# A nanobody at the surface of ImmR

A tryptophan stood out in the binding site, its broad indole ring set next to a lysine in a loop between helices. It belonged to our target, the HTH-type transcriptional regulator ImmR from Blautia.

The target sequence was: MGNRLRILRKTRNLTQEVVSSELGISQQTLSRCEIDITTLQIDLLYKIAQYYNVSTDYILGLSDNKWTTEQNILVNQFFLKYQDIFEAFEALDDYDKELIRGLIAQMKKIKNERY

The starting nanobody was: QVQLVQSGGGLVQAGGSLRLSCAASVRFFRFFQFGWYRQAPGKQRELVADINLVGSTKYADSGKGRFTISRDNAKNTVYLQMNRLKPEDTAVYYCHAELGFNLDANAWGQGTQVTVSS

Folding the sequences together gives this model.
């Protein structure tokens, strides 16, 4: 249940000593939270979320998405920019979809060859 | 899938400056968060600075006021500008990339030696 904190730390190649020092807590406190997330107090949850730049929902196991609400909004706005293109592409049959994918791949190859 | 190539390290006199670069071969560069970490001989790796996809930055106390992390989404490159370098800044510096939507999309650069002589 609480191993997401361990994954976040290990992914960044950090020791419990370094992380607990940065958070202003004991290494024992961090170790306990990494084993059992239910021992995590709300003020420490806030600090950990800020430290790792991840959502509290990810830390608590409520979502697999690490992005905060602000980050998700930015990503959604980016994809909404091209919503008409996504809708048009989805309406194509499989042959036409593969043709378009091939065209995009060829245009990328031509662009890379200019440099 | 994610490849990071670092450059810009070297030997510099105390008080000098260096700019580290981390070029990423990734799709959706603008949605990655990046960090610079360092590890001196015999010491544990530590965070130096990071920057998220909305551009918010965070700095370790050791480099606050002297170091600046930035990203150029058009060039798929992350930078660490290091000013007023001290001998204690001597370490191997690593860039790290992570995509919040794909748990397996993370990577480290190869490492860049920074040596600050007194």
């Amino acid at each position: 249940m609480g191993n997401r904190l361990r994954i976040l730390r290990k992914t960044r190649n950090l020791t419990q000593e370094v992380v607990s020092s940065e958070l202003g807590i004991s290494q024992q406190t961090l170790s306990r939270c990494e084993i059992d997330i239910t021992t995590l107090q709300i003020d420490l949850l806030y600090k950990i979320a800020q430290y790792y730049n991840v959502s509290t929902d990810y830390i608590l196991g409520l979502s697999d998405n690490k992005w905060t609400t602000e980050q998700n909004i930015l990503v959604n706005q980016f994809f909404l920019k091209y919503q008409d293109i996504f809708e048009a592409f989805e309406a194509l049959d499989d042959y036409d979809k593969e043709l378009i994918r091939g065209l995009i791949a060829q245009m990328k190859k031509i662009k890379n060859e200019r440099y | 899938q994610v490849q990071l190539v670092q450059s810009g390290g070297g030997l510099v006199q105390a008080g000098g400056s260096l700019r580290l670069s981390c070029a990423a071969s990734v799709r959706f560069f603008r949605f990655f968060q990046f960090g610079w970490y360092r590890q001196a001989p015999g010491k544990q790796r530590e965070l130096v600075a990071d920057i998220n996809l909305v551009g918010s930055t965070k700095y370790a106390d050791s480099g606050k006021g002297r170091f600046t992390i930035s990203r150029d989404n058009a060039k798929n490159t992350v930078y660490l500008q290091m000013n007023r370098l001290k001998p204690e800044d001597t370490a191997v510096y690593y860039c790290h990339a992570e995509l919040g939507f794909n748990l397996d999309a993370n990577a480290w650069g190869q490492g860049t030696q920074v040596t600050v002589s007194s």

Every structure and outcome here came from computation, and none from measurement. Residues were numbered sequentially along each chain, without an antibody scheme.

In the starting model, the binder's CDR3 ran along target Lys66 and Trp67. CDR1 and CDR2 met the target helix spanning Glu70 to Phe79, while the framework covered the stretch around target Arg12. In each round, a script mutated the best design so far, which I will call the template.

## CDR3 and its surroundings

Round 1 combined p.Arg27Lys, p.Asp50Arg and p.Gly100Tyr, and the prediction classed the mutant as strongly affinity-reducing. In the template, binder Arg27 had no lasting partner, Asp50 hydrogen-bonded to target Asn53, and Gly100 bonded backbone to backbone with target Lys66. The mutant could not be placed reliably. Reversing a charge or crowding that backbone bond might each have been responsible.

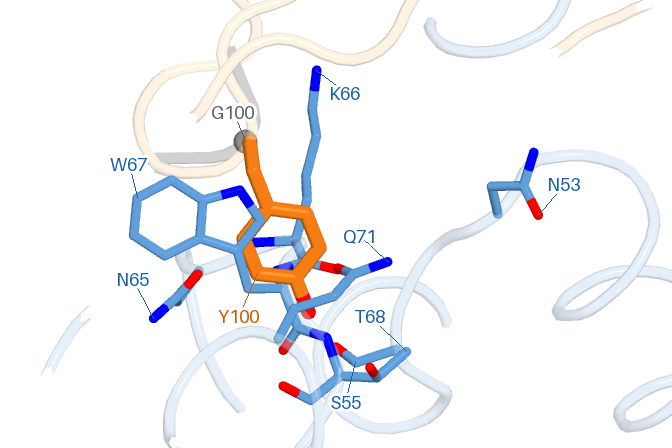
The p.Gly100Tyr variant laid onto the template's pose near target Lys66 and Trp67, with the old residue gray, the new one orange and target residues blue. Dashes in these pictures mark polar contacts in a single prediction; the text counts only contacts that most of the models share.

Round 2 paired p.Glu98Gln with p.Leu103Ile, and in the model this variant seemed to bind far less strongly than the template. Binder Glu98 had formed salt bridges with target Arg12 and Lys66, and binder Leu103 had rested against target Tyr58 and Lys66. No trustworthy pose emerged. Losing an acid between basic residues was a likely cause, although the branching of isoleucine could also have mattered.

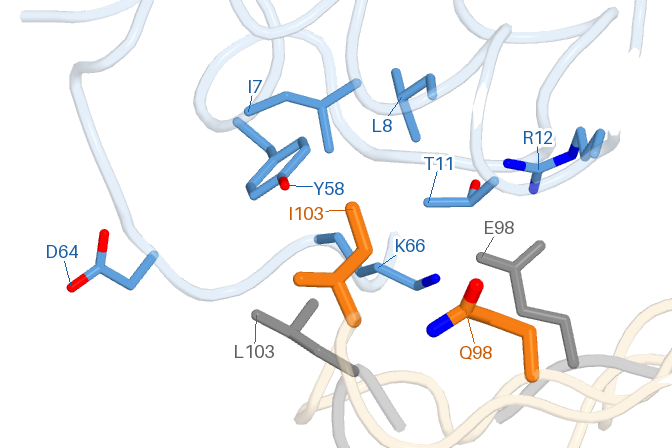
Mutations p.Glu98Gln and p.Leu103Ile, with target Arg12, Tyr58 and Lys66.

In round 3, p.Asn106Ser left the predicted hold on the target about as it was. The binder's asparagine had leaned on target Thr11, which the shorter serine only grazed. That contact apparently contributed little, and the starting design remained the template.

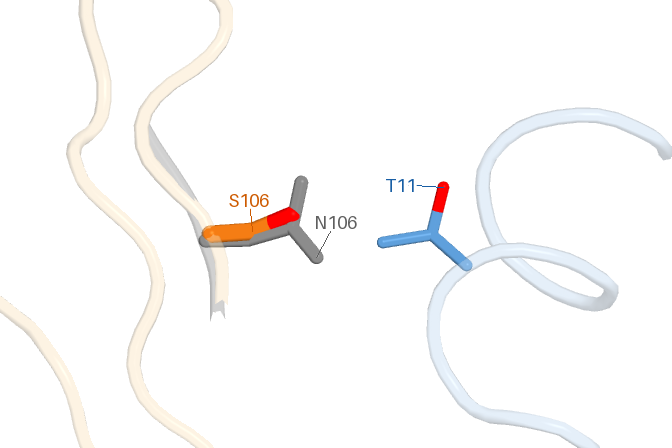
Mutation p.Asn106Ser beside target Thr11.

## Target Asn53 and the nearby helix

Round 4 brought p.Gln33Asn and p.Asn52Thr, a pair computed to be affinity-enhancing. The two binder positions traded roles: residue 33 drew back from target Asn53, while Thr52 settled against it, where the old asparagine had only brushed it. Binder Phe31 lost its contact with target Trp67. Compact, polar threonine may have fitted this spot better, but this round alone could not divide the credit. Both mutations entered the template.

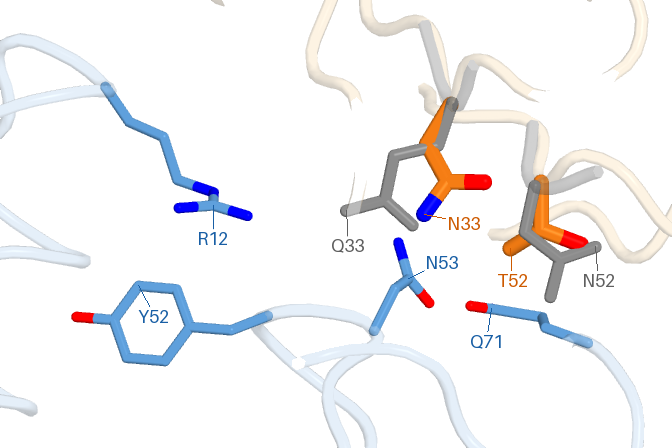
Mutations p.Gln33Asn and p.Asn52Thr around target Asn53 and Gln71.

Round 5 tried p.Thr52Tyr, and modelled binding appeared far weaker than the template's. Tyrosine still lay against target Asn53, but binder Asp50 lost its hydrogen bond to that residue. Binder Phe31 and Leu99 gained contact with target Trp67, while binder Leu53 lost it and Phe31 left target Leu74. The large ring probably pushed its neighbours out of place.

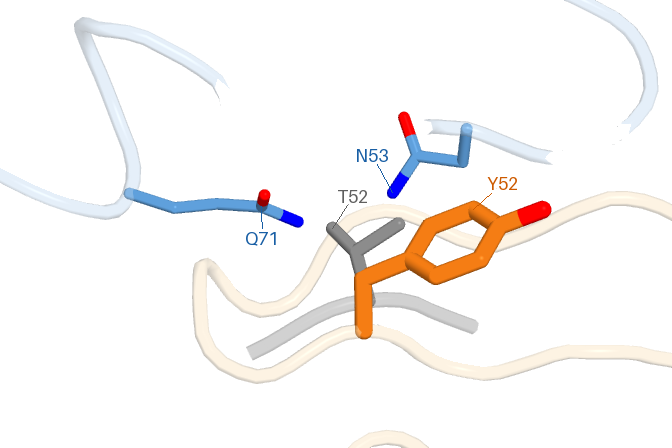
Mutation p.Thr52Tyr with target Asn53 and Gln71.

In round 6, p.Phe31Ile and p.Gly100Ala left the predicted hold far looser. Binder Phe31 had spread across target Leu74, Val75, Phe78 and Phe79, a hydrophobic face suited to an aromatic ring. Isoleucine offered less surface, and alanine may have strained the backbone pairing with target Lys66. Without a dependable structure, neither idea could be checked.

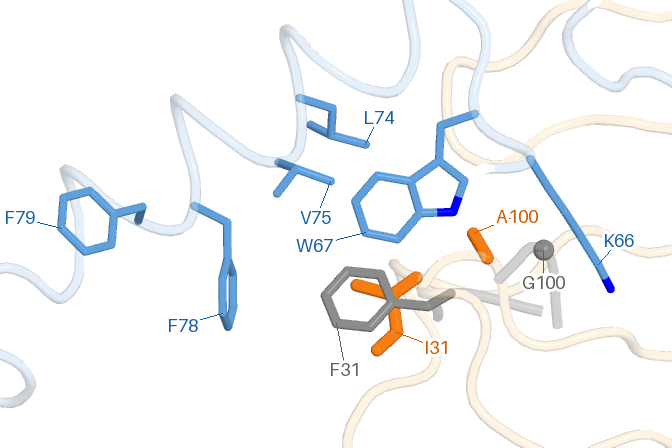
Mutations p.Phe31Ile and p.Gly100Ala, with target Lys66, Leu74, Val75, Phe78 and Phe79.

Round 7 made p.Asn33Glu, which the prediction classed as affinity-reducing. Glutamate gained a hydrogen bond to target Gln71, which asparagine had scarcely reached. However, binder Phe31 exchanged target Leu74 and Phe79 for Trp67, and binder Arg27 came near the similarly charged target Arg101. The new bond apparently did not repay those changes.

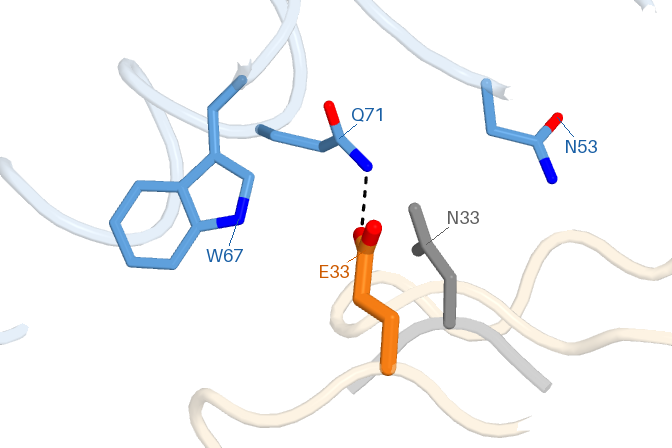
Mutation p.Asn33Glu among target Asn53, Trp67 and Gln71.

## The target loop from Asp64 to Trp67

Round 8 joined p.Phe28Tyr, p.Gly100Leu and p.Phe101Tyr, and the modelled variant seemed to bind less strongly than the template. Binder residue 28 lost a faint contact with target Phe78, while Tyr101 stayed on target Trp67. Binder Leu100 pressed against target Lys66 and Trp67 but lacked glycine's backbone bond, and binder Phe31 and Leu53 both lost packing. Added bulk was perhaps a poor substitute for close backbone pairing.

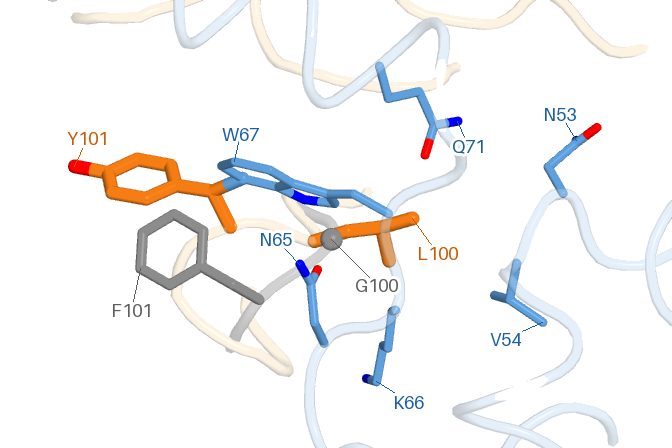
Mutations p.Gly100Leu and p.Phe101Tyr beside target Lys66 and Trp67.

In round 9, p.Asn102Lys left the computed hold tighter. The asparagine had no regular partner, whereas the long, positive lysine reached target Asp64 and formed a salt bridge. Binder Asp104 also paired with target Lys66, although binder Phe31 slipped off target Leu74. Matching the loop's charges plausibly explained the gain, and Lys102 joined the template.

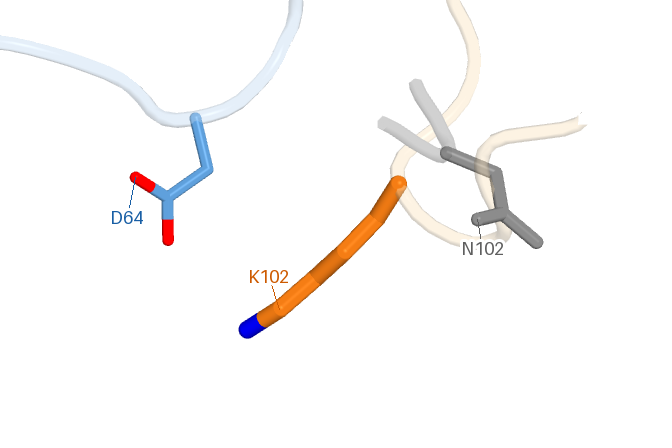
Mutation p.Asn102Lys near target Asp64, with the old binder laid onto the new pose.

Round 10 combined p.Leu53Val, p.Leu99Phe and p.Phe101Trp, and its predicted effect was to reduce affinity. Binder Leu53 had spanned target Trp67, Gln71 and Leu74, but the shorter valine kept only Gln71. Binder Phe99 made fuller contact with target Trp67, while residue 101 moved from that ring to target Asn65. Target Phe79 lost binder Phe28 and Phe31, and binder Asp104 lost its salt bridge. Together, those losses probably outweighed what the larger rings added.

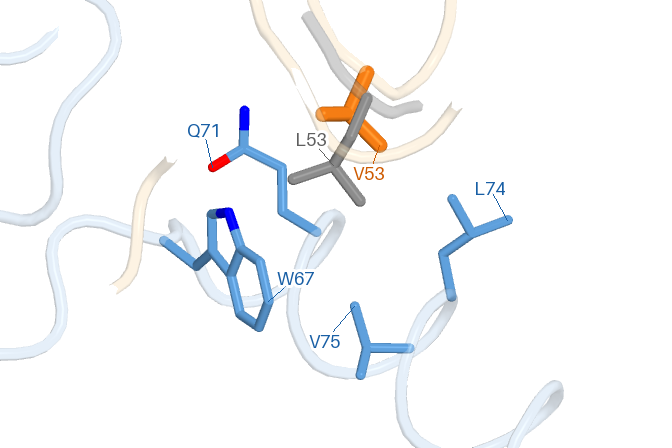
Mutation p.Leu53Val facing target Trp67, Gln71 and Leu74.

## CDR2 and its neighbours

Round 11 tested the reversion p.Thr52Asn, and computed binding looked weaker than the template's. Asparagine kept the contact with target Asn53 and added a hydrogen bond to it. Yet binder Asp50 and Lys58 lost their own bonds to that residue, and Lys58 also released the backbone of target Gln50. This single mutation suggested that threonine mattered in itself, perhaps by leaving its neighbours' bonds undisturbed.

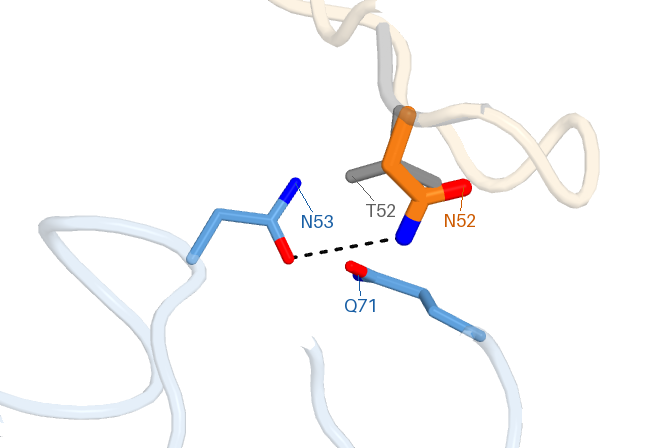
Mutation p.Thr52Asn next to target Asn53 and Gln71.

In round 12, p.Asn33Gln and p.Glu98Gln left the modelled grip far looser. Binder residue 33 made only glancing contacts before and after. Neutral Gln98 gave up the salt bridges to target Arg12 and Lys66. Binder Asp104 also lost target Lys66, binder Phe28 left target Phe79, and binder Glu46 approached another acid, target Glu22. As in round 2, the missing charge was a reasonable suspect, but it was not tested alone.

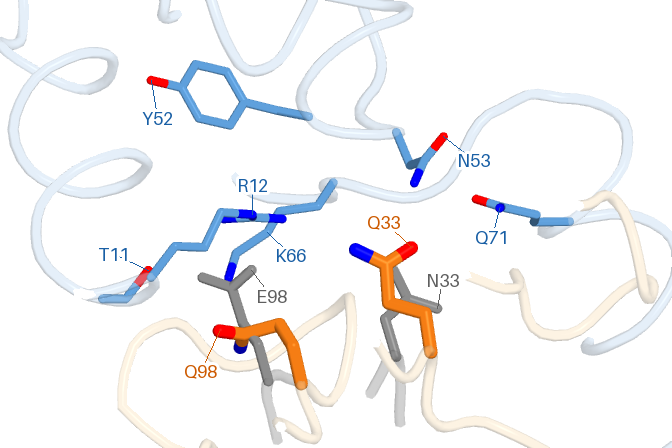
Mutations p.Glu98Gln and p.Asn33Gln, with target Arg12, Asn53 and Lys66.

Round 13 brought p.Thr52Val, p.Gly100Leu and p.Phe101Ile, a mutant computed to be strongly affinity-reducing. Binder Val52 still met target Asn53, and Ile101 still met target Trp67. Leucine at binder position 100 again replaced the backbone bond with packing, while binder Phe28, Leu53 and Lys58 lost contacts. These greasier side chains apparently touched the target without preserving the wider fit.

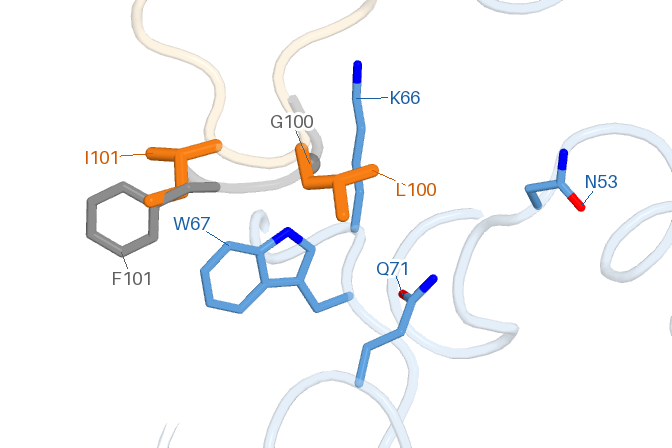
Mutations p.Gly100Leu and p.Phe101Ile near target Lys66 and Trp67.

Round 14 grouped p.Val54Ser, p.Gly100Val and p.Asp104Val, and the variant was predicted to bind far less strongly than the template. Binder Val54 had rested on target Gln71 and Leu74, while Gly100 and Asp104 had held target Lys66 through backbone and charge, respectively. All these interactions were put at risk, but the pose was too uncertain to show which mattered.

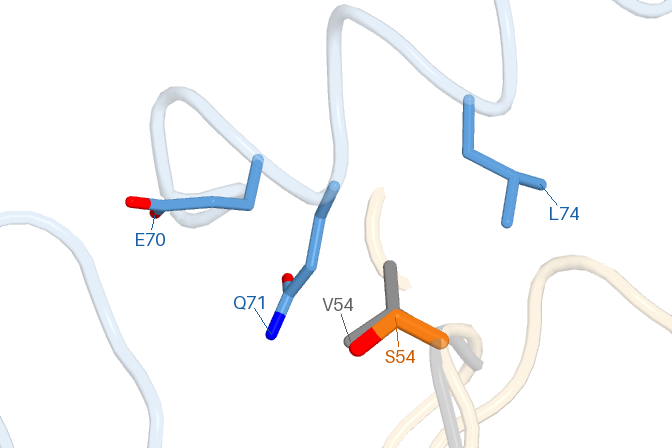
The p.Val54Ser variant laid onto the template's pose, with target Glu70, Gln71 and Leu74.

In round 15, p.Asn33Tyr left the expected hold much looser. Tyrosine lay against target Asn53 and hydrogen-bonded to it, where asparagine had hardly made contact. Meanwhile, binder Lys58 lost its bonds to target Gln50 and Asn53, binder Phe28 left target Phe79, and binder Glu46 neared target Glu22. As with glutamate, a longer reach from position 33 seemed to cost more elsewhere than it gained locally.

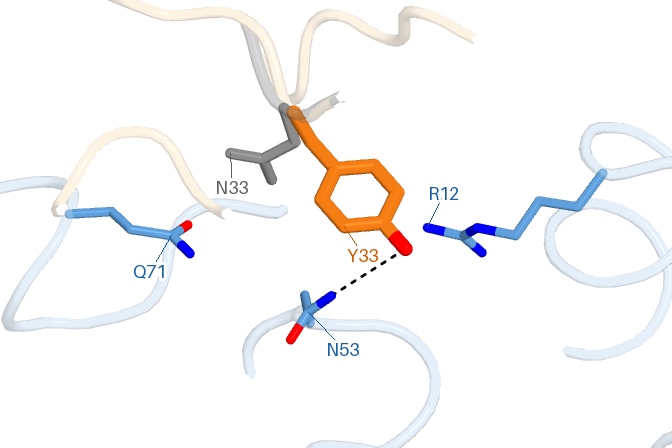
Mutation p.Asn33Tyr among target Arg12, Asn53 and Gln71.

## Around target Trp67

Round 16 made p.Leu53His, and the prediction classed it as strongly affinity-reducing. The binder's leucine had nestled among target Trp67, Gln71 and Leu74. A rigid, polar imidazole may have suited that largely nonpolar niche poorly, though the mutant yielded no reliable arrangement to inspect.

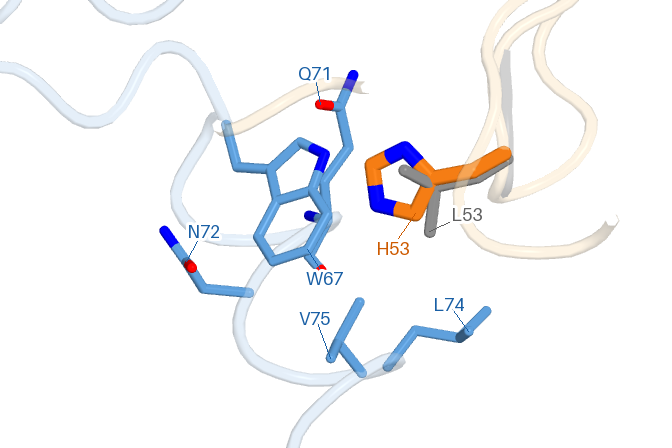
The p.Leu53His variant laid onto the template's pose, with target Trp67, Gln71 and Leu74.

Round 17 combined p.Phe28Ile, p.Leu99Gly and p.Ala105Asn, and in the model the variant seemed to bind more strongly than the template. Binder residue 28 left target Phe79, residue 99 still only skimmed the target loop, and residue 105 remained without a steady partner. Binder Phe101 gained target Asn65, while binder Asp104 lost its salt bridge. The contacts did not explain the improvement, although glycine may have let CDR3 bend more easily. All three mutations entered the template.

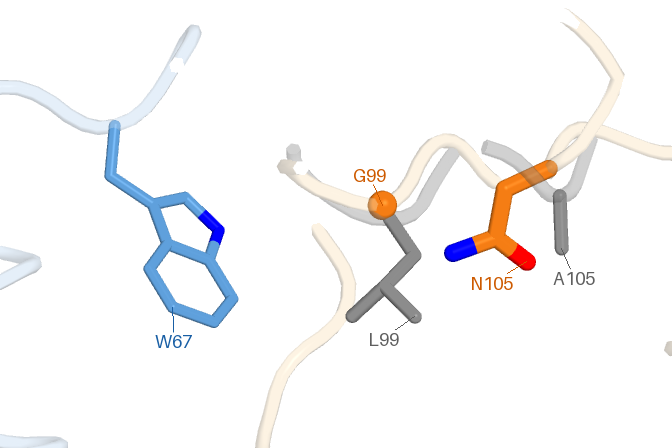
Mutations p.Leu99Gly and p.Ala105Asn, shown with target Trp67.

In round 18, p.Gly100Val and p.Phe101Gln left the predicted hold far looser. Binder Val100 touched target Trp67 but lacked the backbone bond to target Lys66. Glutamine gave up phenylalanine's packing against target Asn65 and Trp67, merely grazing Lys66. CDR3 had probably lost both its backbone alignment and its aromatic support.

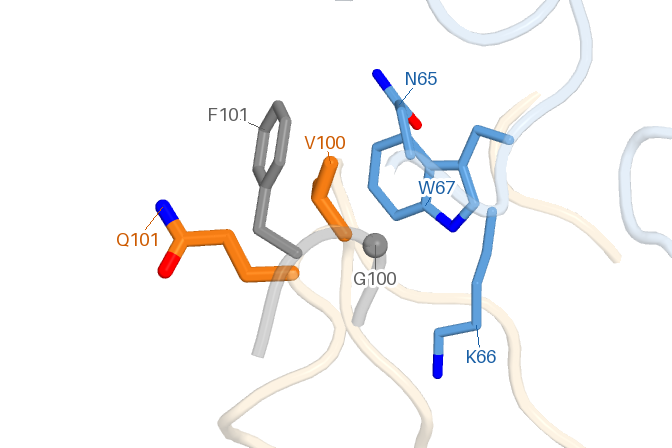
Mutations p.Gly100Val and p.Phe101Gln beside target Asn65, Lys66 and Trp67.

## The whole interface

The best design came from round 17 and carried p.Phe28Ile, p.Gln33Asn, p.Asn52Thr, p.Leu99Gly, p.Asn102Lys and p.Ala105Asn. It was predicted to be far better than the starting nanobody, with moderate confidence in its modelled interface.

Its sequence was: QVQLVQSGGGLVQAGGSLRLSCAASVRIFRFFNFGWYRQAPGKQRELVADITLVGSTKYADSGKGRFTISRDNAKNTVYLQMNRLKPEDTAVYYCHAEGGFKLDNNAWGQGTQVTVSS

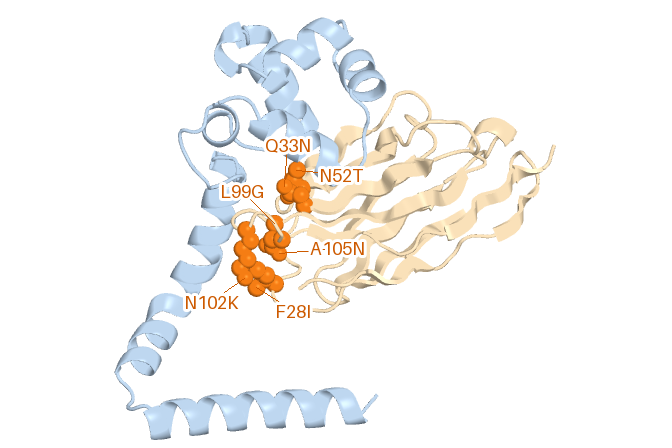
The whole final complex, with the target pale blue, the binder pale orange and side chains that differ from the start as orange spheres.

So what did this target want? Along its loop, the predictions favored binder Gly100 for backbone pairing with target Lys66, acidic Glu98 between target Arg12 and Lys66, and aromatic Phe101 against target Trp67. Every variant that replaced one of these fared worse, though always with other mutations present. A lysine at binder position 102 helped on its own, but its bridge to target Asp64 was not among the final model's contacts.

Against the target helix, the predictions favored a hydrophobic patch of binder Phe31, Leu53 and Val54, with the most direct evidence for the leucine. Around target Asn53, they favored compact, polar binder residues, Asn33 and Thr52, which appeared to leave room for binder Asp50 and Lys58 to form hydrogen bonds. Binder Tyr37, Gln44, Arg45, His96 and Trp108 covered the target stretch from Thr11 to Val18, but were never varied.

The changes to avoid, by these predictions, were a side chain at binder position 100, a neutral residue at 98, histidine at 53 and extra bulk at 33 or 52. The models repeatedly favored keeping the surrounding contacts intact over gaining a new hydrogen bond at their expense.